Fitting an antibody to a helix-turn-helix protein

A surface that mixes aromatic rings, charged side chains and exposed backbone poses a chemical problem: a binder must cover the greasy parts while replacing the hydrogen bonds that polar groups make with water. Here the surface belongs to a helix-turn-helix protein from Eggerthellaceae, and the binder is an antibody Fv. Every structure and binding outcome comes from computation, not measurement.

Target: MREMTPTALSKYREARGMNRSDLARATGMQAGTIAWIETGRFVPYPSQLQKIADALDVDDPESLLAEIHEMQATS

Starting design: VH: QVQLVQSGAEVKKPGASVKVSCKGSGYTFAEYFIHWVRQAPGQRLEWIGEILPYFGDTKYNQKFKGRVTLTVDISASTAYMELSSLRSEDTAVYYCARRDRNPNLDIWGQGTLVTVSS VL: DVVMTQSPLSLPVTPGEPASISCRSSQSLEASSGKNALNWYLQKPGQSPQLLIYGASNRFSGVPDRFSGSGSGTDFTLKISRVEAEDVGVYYCMQYYDLPLTFGQGTKVEIK

Computed backbone of the complex, before any changes:
Amino acid sequence: MREMTPTALSKYREARGMNRSDLARATGMQAGTIAWIETGRFVPYPSQLQKIADALDVDDPESLLAEIHEMQATS
Amino acid sequence: QVQLVQSGAEVKKPGASVKVSCKGSGYTFAEYFIHWVRQAPGQRLEWIGEILPYFGDTKYNQKFKGRVTLTVDISASTAYMELSSLRSEDTAVYYCARRDRNPNLDIWGQGTLVTVSS
Amino acid sequence: DVVMTQSPLSLPVTPGEPASISCRSSQSLEASSGKNALNWYLQKPGQSPQLLIYGASNRFSGVPDRFSGSGSGTDFTLKISRVEAEDVGVYYCMQYYDLPLTFGQGTKVEIK
Repeated sequence: MREMTPTALSKYREARGMNRSDLARATGMQAGTIAWIETGRFVPYPSQLQKIADALDVDDPESLLAEIHEMQATS
Repeated sequence: QVQLVQSGAEVKKPGASVKVSCKGSGYTFAEYFIHWVRQAPGQRLEWIGEILPYFGDTKYNQKFKGRVTLTVDISASTAYMELSSLRSEDTAVYYCARRDRNPNLDIWGQGTLVTVSS
Repeated sequence: DVVMTQSPLSLPVTPGEPASISCRSSQSLEASSGKNALNWYLQKPGQSPQLLIYGASNRFSGVPDRFSGSGSGTDFTLKISRVEAEDVGVYYCMQYYDLPLTFGQGTKVEIK
């Protein structure tokens, strides 16, 4: 069973002061789907990822899907 | 063994409704999108919509203009597709399919023939 | 909607010979990641579709290595290096760049 790795999407969304319902409304998506994209459970369709990037004013959509490794240590 | 088992064939008259069931087993049903796809005789596969059972989140192909409703019963591990105001062109085999983490339809039901005839 | 166009629509082959199927999309399927949002399915006679190739070029689990996918942007190809009797059926490309998900017309591969 593959472990899910959270994505950076939640950090970008929170940095804009948006809850999941706000982002859902701005992108035409459902809040639950956004929640599971944030946890790494689902990869969005490419058109959806672009809509999310536009709503969050992010130039590189792939930055939103960057994995977050909370236990990442510095060297 | 992961599988999706659909309800049996249906014969309907124009104007009626049909509700097709799709029971999942061998996996955590609520955690995977279920898609619905149909295939009319001699025609290409046509996407109807998707539902994420855990939240009930849906997206529909606008071609069906509110004639389709996707629902789930999580306790029964079963998804449903209801299509209303049936017409002869709705005669098709209807499939449910599970999506994996990527947009891959990796497990398909056996299909349900719906025949609409006067 | 993204329109998917396959050719040929009918492909009779002799066992052991190669087969090649083309799929073209009305818009680019290349995502920002550089990955292509294109899958191939096989529907054998009397069966439901089964996934063969995902992301244009990756074989799904259990798919023999005689199947390969290639292409990018708007032009994609599925190849079968040596057709076997169990390979008969209808092959579909499907795009998942945008909803609704859309399929090509299908290419019927049959033994002649």

The prefixes H: and L: mark the binder's heavy and light chains, each numbered sequentially; target residues have no prefix. Initially, the heavy chain covers W36 and F42, the light chain meets P46, S47 and E62, and both surround Y45. Each candidate modifies the best design so far and is compared with it.

What happens with Y to M at position H:32 and L to I at position H:52?

Result: The candidate is predicted to bind more weakly. Isoleucine keeps W36 but trades F42 for T33, while methionine only grazes W36. H:D57 also loses a hydrogen bond to T33, so the altered branching may disturb its loop.

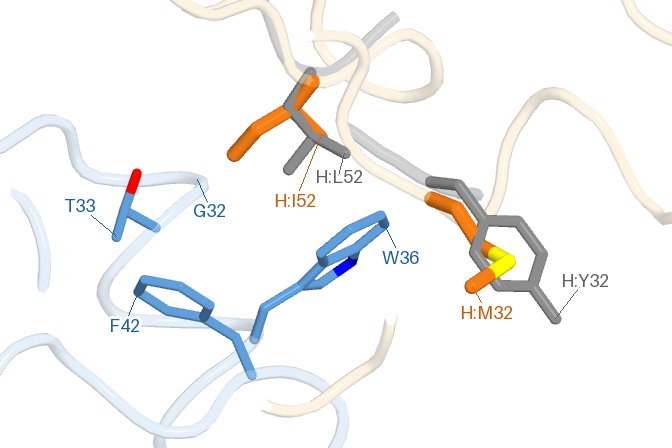
L to I at H:52 and Y to M at H:32 near T33, W36 and F42, with old side chains gray, new ones orange and target residues blue. Only one of the repeated predictions is pictured each time, with dashes for its possible hydrogen bonds; the text follows the consensus of the predictions, so the two can differ.

What about S to Y at position L:33 and Y to R at position L:97?

Result: The pair comes out behind in the prediction. Serine's backbone hydrogen bond to E62 disappears, perhaps because tyrosine is too bulky to sit there. Arginine retains the backbone bonds to S47 but fits less closely against it.

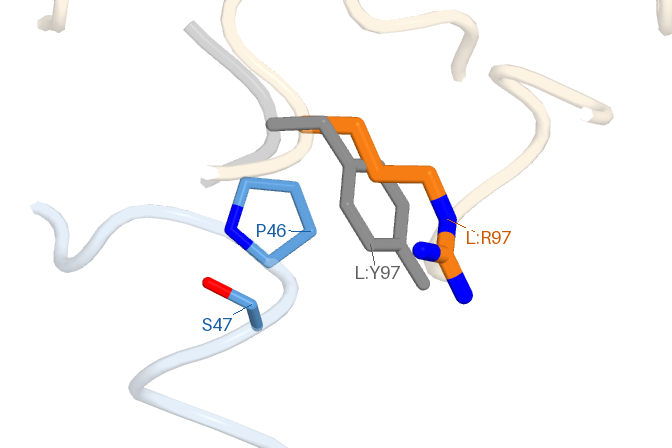
Y to R at L:97, beside P46 and S47.

How do F to I at position H:33 and R to K at position H:101 fare?

Result: They are predicted to stabilize the complex and are carried forward. Isoleucine touches both W36 and F42, where phenylalanine meets only F42, suggesting a better hydrophobic fit. Lysine gives up a hydrogen bond to G40 but holds R41 and V43. Nearby, H:E31 and H:Y32 engage R2.

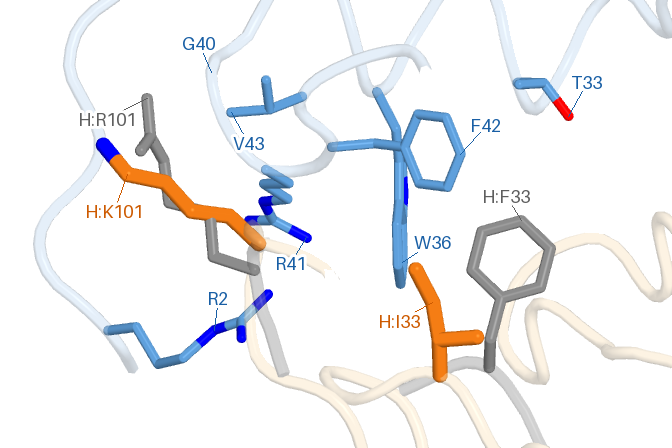
F to I at H:33 and R to K at H:101, with W36 and G40 through V43.

What follows from N to G at position H:102 and D to E at position L:98?

Result: Predicted binding weakens. Glycine largely surrenders asparagine's contact with V43, and the longer glutamate loses aspartate's hydrogen bond to S47. H:P103 also leaves Y45, possibly because glycine loosens CDR-H3.

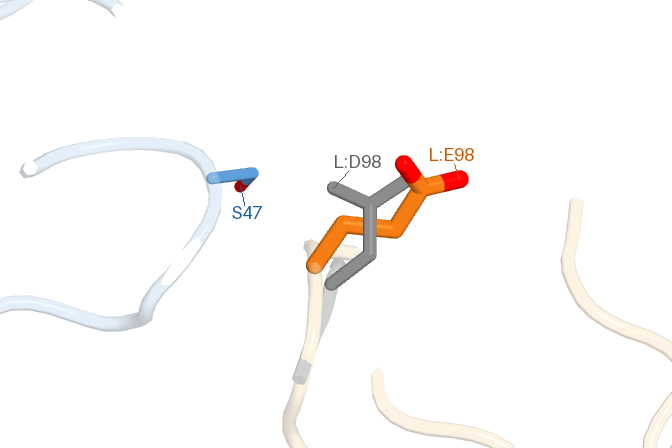
D to E at L:98, beside S47.

What do E to I at position H:31 and Y to W at position L:97 do?

Result: Together they are predicted to be damaging. Isoleucine reaches W36, but the backbone bond from H:31 to R2 goes, as does the contact between H:Y32 and R2. Tryptophan preserves tyrosine's contacts, so releasing R2 is a plausible cause.

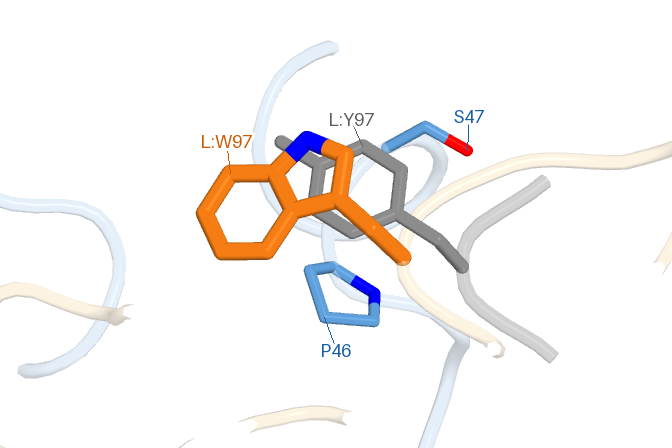
Y to W at L:97, near P46 and S47.

How does the complex respond to Y to D at position H:32 and D to T at position L:98?

Result: This candidate is predicted to bind more tightly, and both mutations stay. Where tyrosine rests against R2, aspartate forms a salt bridge, while threonine preserves the hydrogen bond to S47. Charge pairing could explain the gain, although neither mutation is tested alone.

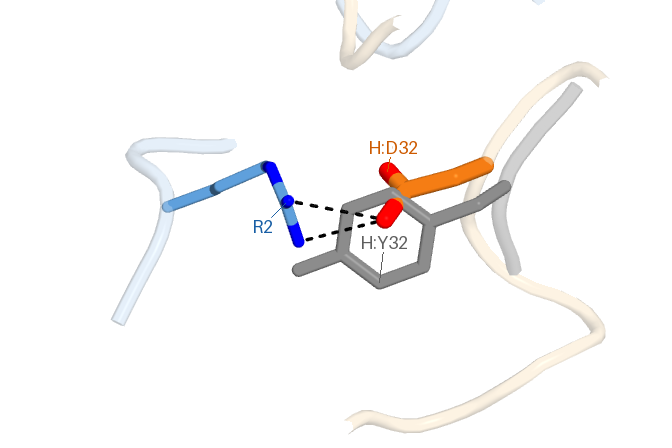
Y to D at H:32, beside R2.

What about E to Y at position H:50 and Y to M at position L:97?

Result: The pair is predicted to be tolerated, with no gain, and is not kept. H:Y50 exchanges glutamate's hydrogen bond to Y45 for one to Q48 and touches F42. H:H35 now bonds to Y45, which may compensate. Methionine maintains the backbone bonds to S47.

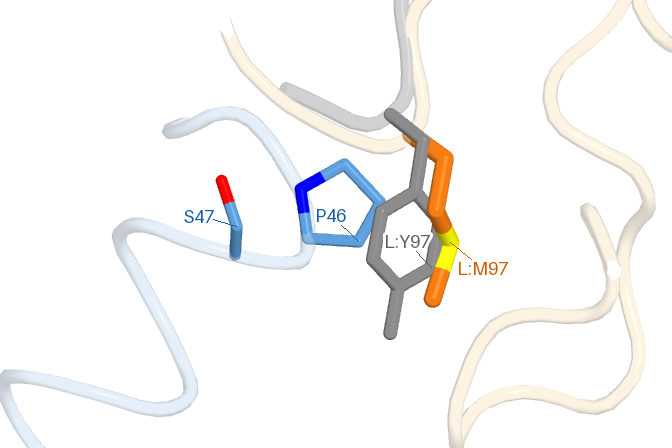
Y to M at L:97, with P46 and S47.

What comes of E to D at position H:31 and D to G at position H:57?

Result: The mutations are predicted to destabilize the complex. Either acid at H:31 makes only glancing contact here. The likelier cost lies in CDR-H2, where glycine removes the carboxylate that bonds to the G32 and T33 backbone and the T33 side chain.

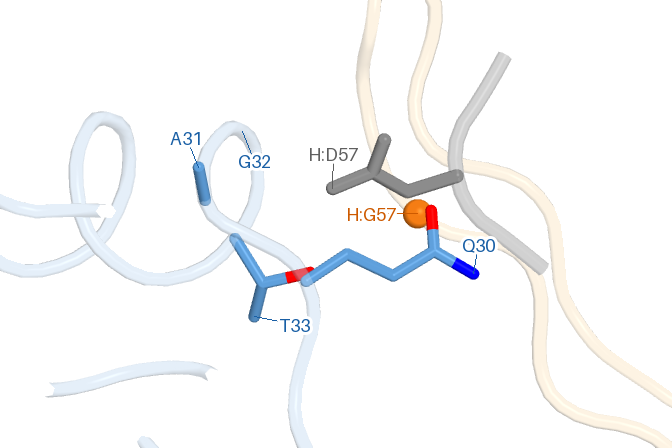
D to G at H:57, near Q30 through T33.

How do L to F at position H:52 and S to I at position L:32 fare?

Result: The candidate is predicted to bind far more weakly. Phenylalanine trades T33 for F42 and seems to crowd its neighbors: H:I33 loses W36, H:F55 loses A35, and H:D57 loses its bond to G32. Isoleucine still meets P61 but cannot replace serine's hydrogen bond to E62.

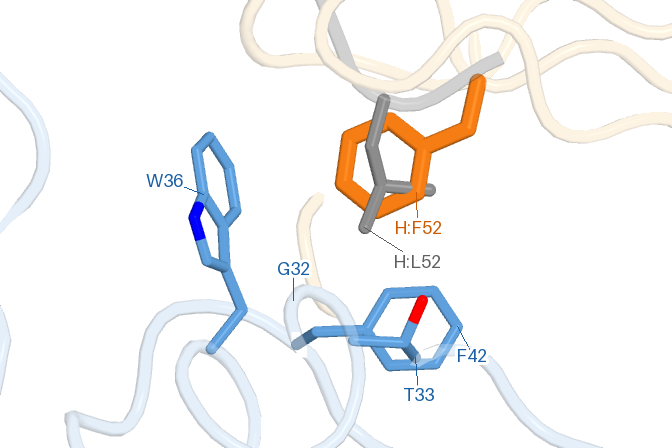
L to F at H:52, among G32, T33, W36 and F42.

What happens with F to T at position H:55 and N to W at position H:102?

Result: Predicted binding is about the same, so neither is adopted. Threonine keeps G32 and W36 but falls short of A35, while tryptophan lies more fully against V43 than asparagine does. The two effects may cancel.

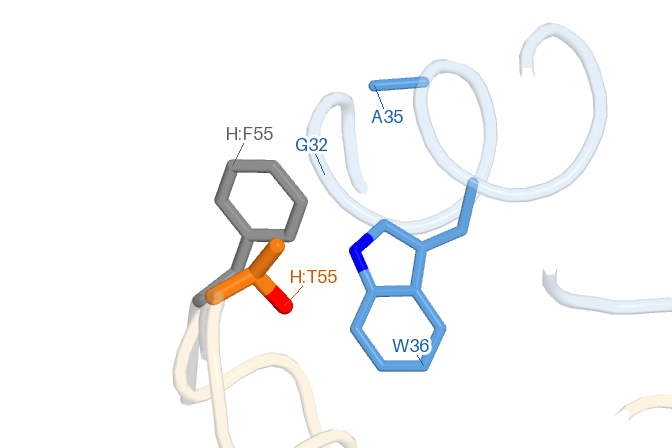
F to T at H:55, with G32, A35 and W36.

What follows from A to T at position H:30 and K to R at position H:101?

Result: The prediction is roughly level, and the best design so far stands. Both residues at H:30 merely brush W36. Arginine regains the G40 hydrogen bond and reaches M4, yet these extra contacts bring no evident benefit.

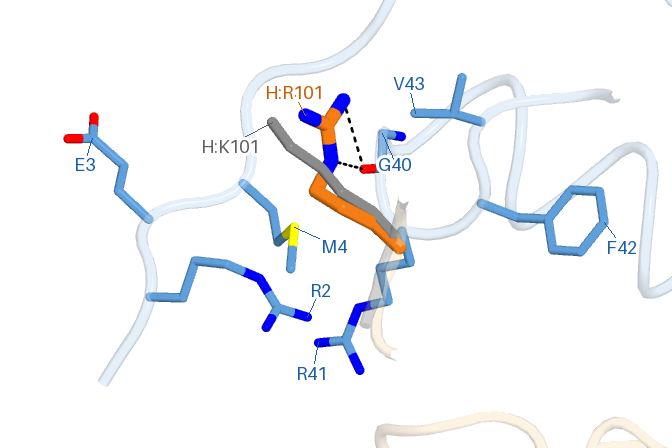
K to R at H:101, near M4, G40, R41 and V43.

What do F to Y at position H:55 and Y to H at position L:96 do?

Result: The pair is predicted to be advantageous and is carried forward. Tyrosine covers G32, A35 and W36 just as phenylalanine does, and histidine remains against Y45. The contacts do not explain the improvement.

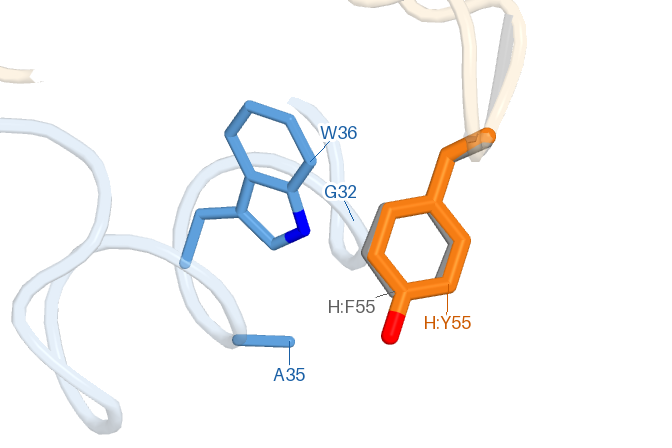
F to Y at H:55, beside G32, A35 and W36.

What about T to I at position H:58 and S to G at position L:32?

Result: They are predicted to be tolerated but are not retained. H:58 bonds to Q30 through its backbone, which isoleucine also supplies. Glycine loses the P61 contact and E62 hydrogen bond, suggesting that this serine is dispensable and that its lost bond alone does not explain the earlier large drop.

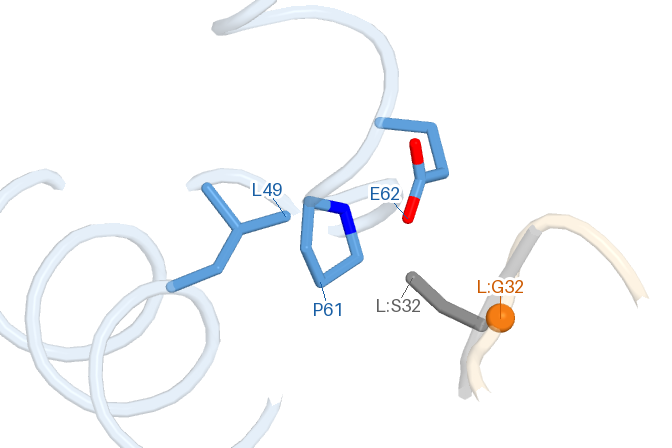
S to G at L:32, near L49, P61 and E62.

What comes of K to M at position H:101 and H to W at position L:96?

Result: This candidate falls behind in the prediction. Methionine keeps the backbone bond to V43 but loses lysine's close fit against R41 and V43. Tryptophan adds P46 to the Y45 contact, so its bulk may either fail to compensate or carry its own cost.

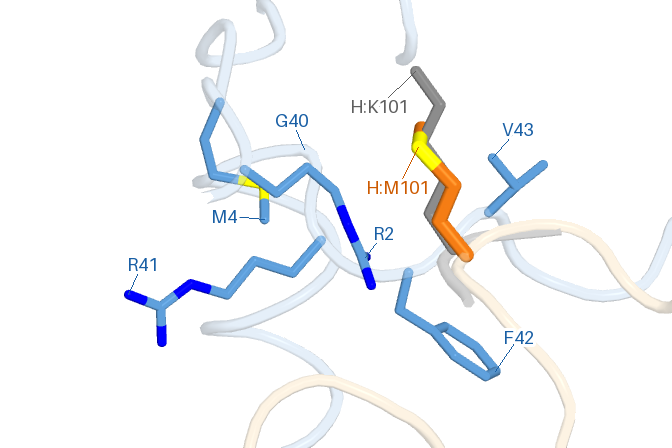
K to M at H:101, with R41, F42 and V43.

How do E to R at position H:50 and N to E at position H:102 fare?

Result: They are predicted to destabilize the complex severely. The binder shifts, with arginine abandoning Y45 for the A55 backbone and a salt bridge to the target's D57. H:E102 loses even asparagine's faint contact with V43, and CDR-H2 loses bonds to Q30 and T33. Reversing a charge beside Y45 probably upsets the original fit.

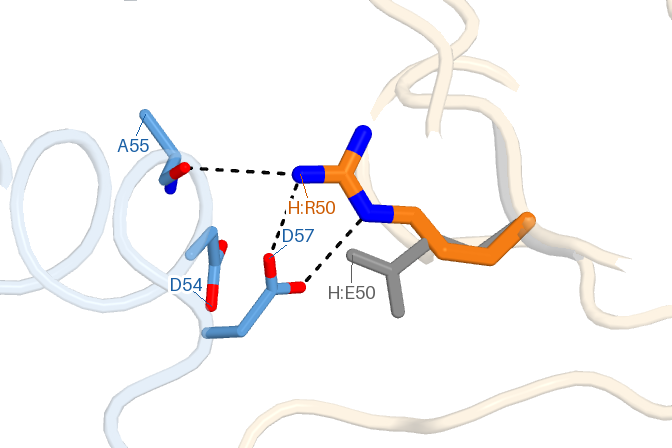
E to R at H:50 near target D54, A55 and D57, with the old binder overlaid on the new pose.

What happens with D to Q at position H:100 and S to T at position L:33?

Result: Predicted binding hardly changes, and neither is kept. Glutamine, like aspartate, only skims R2. Threonine loses the backbone bond to E62 but, unlike the earlier tyrosine, stays against that residue, which may suffice.

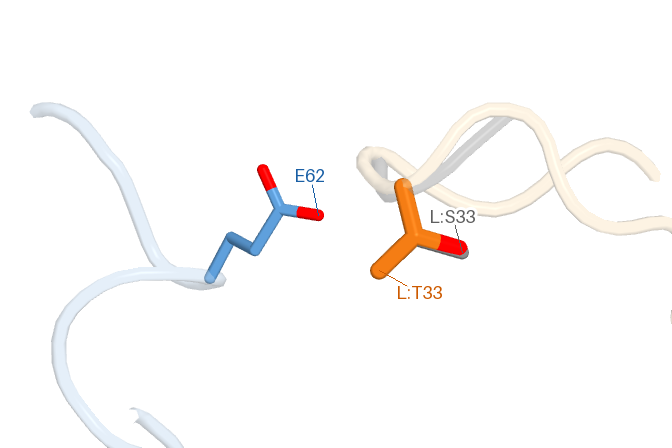
S to T at L:33, beside E62.

The best design overall carries H:D32, H:I33, H:Y55, H:K101, L:H96 and L:T98, and is predicted to bind far more tightly than the start, with a confidently modelled interface.

Final design: VH: QVQLVQSGAEVKKPGASVKVSCKGSGYTFAEDIIHWVRQAPGQRLEWIGEILPYYGDTKYNQKFKGRVTLTVDISASTAYMELSSLRSEDTAVYYCARRDKNPNLDIWGQGTLVTVSS VL: DVVMTQSPLSLPVTPGEPASISCRSSQSLEASSGKNALNWYLQKPGQSPQLLIYGASNRFSGVPDRFSGSGSGTDFTLKISRVEAEDVGVYYCMQHYTLPLTFGQGTKVEIK

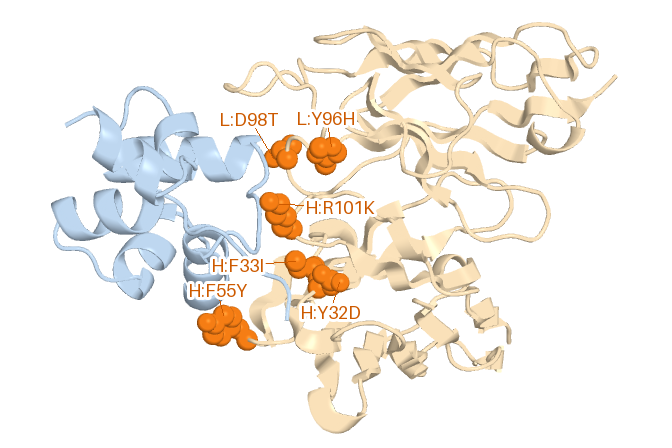
The final complex, with the target pale blue, the binder pale orange and side chains that differ from the start as orange spheres.

Against this target, the predictions favor aliphatic side chains over W36 and F42, specifically H:I33 and H:L52, with tyrosines at H:54 and H:55 alongside W36. They favor acids at H:32 for R2 and at H:57 for G32 and T33, and a long basic residue at H:101 along R41 and V43. Y45 suits a hydrogen-bond partner such as H:E50 and a modest ring at L:96, while S47 suits the L:97 backbone and a short polar side chain at L:98.

Because the mutations come in pairs, these individual preferences remain inferences. The predictions argue most strongly against the candidates with phenylalanine at H:52 or arginine at H:50, and also discourage a bulky ring at L:33 and glycine at H:57.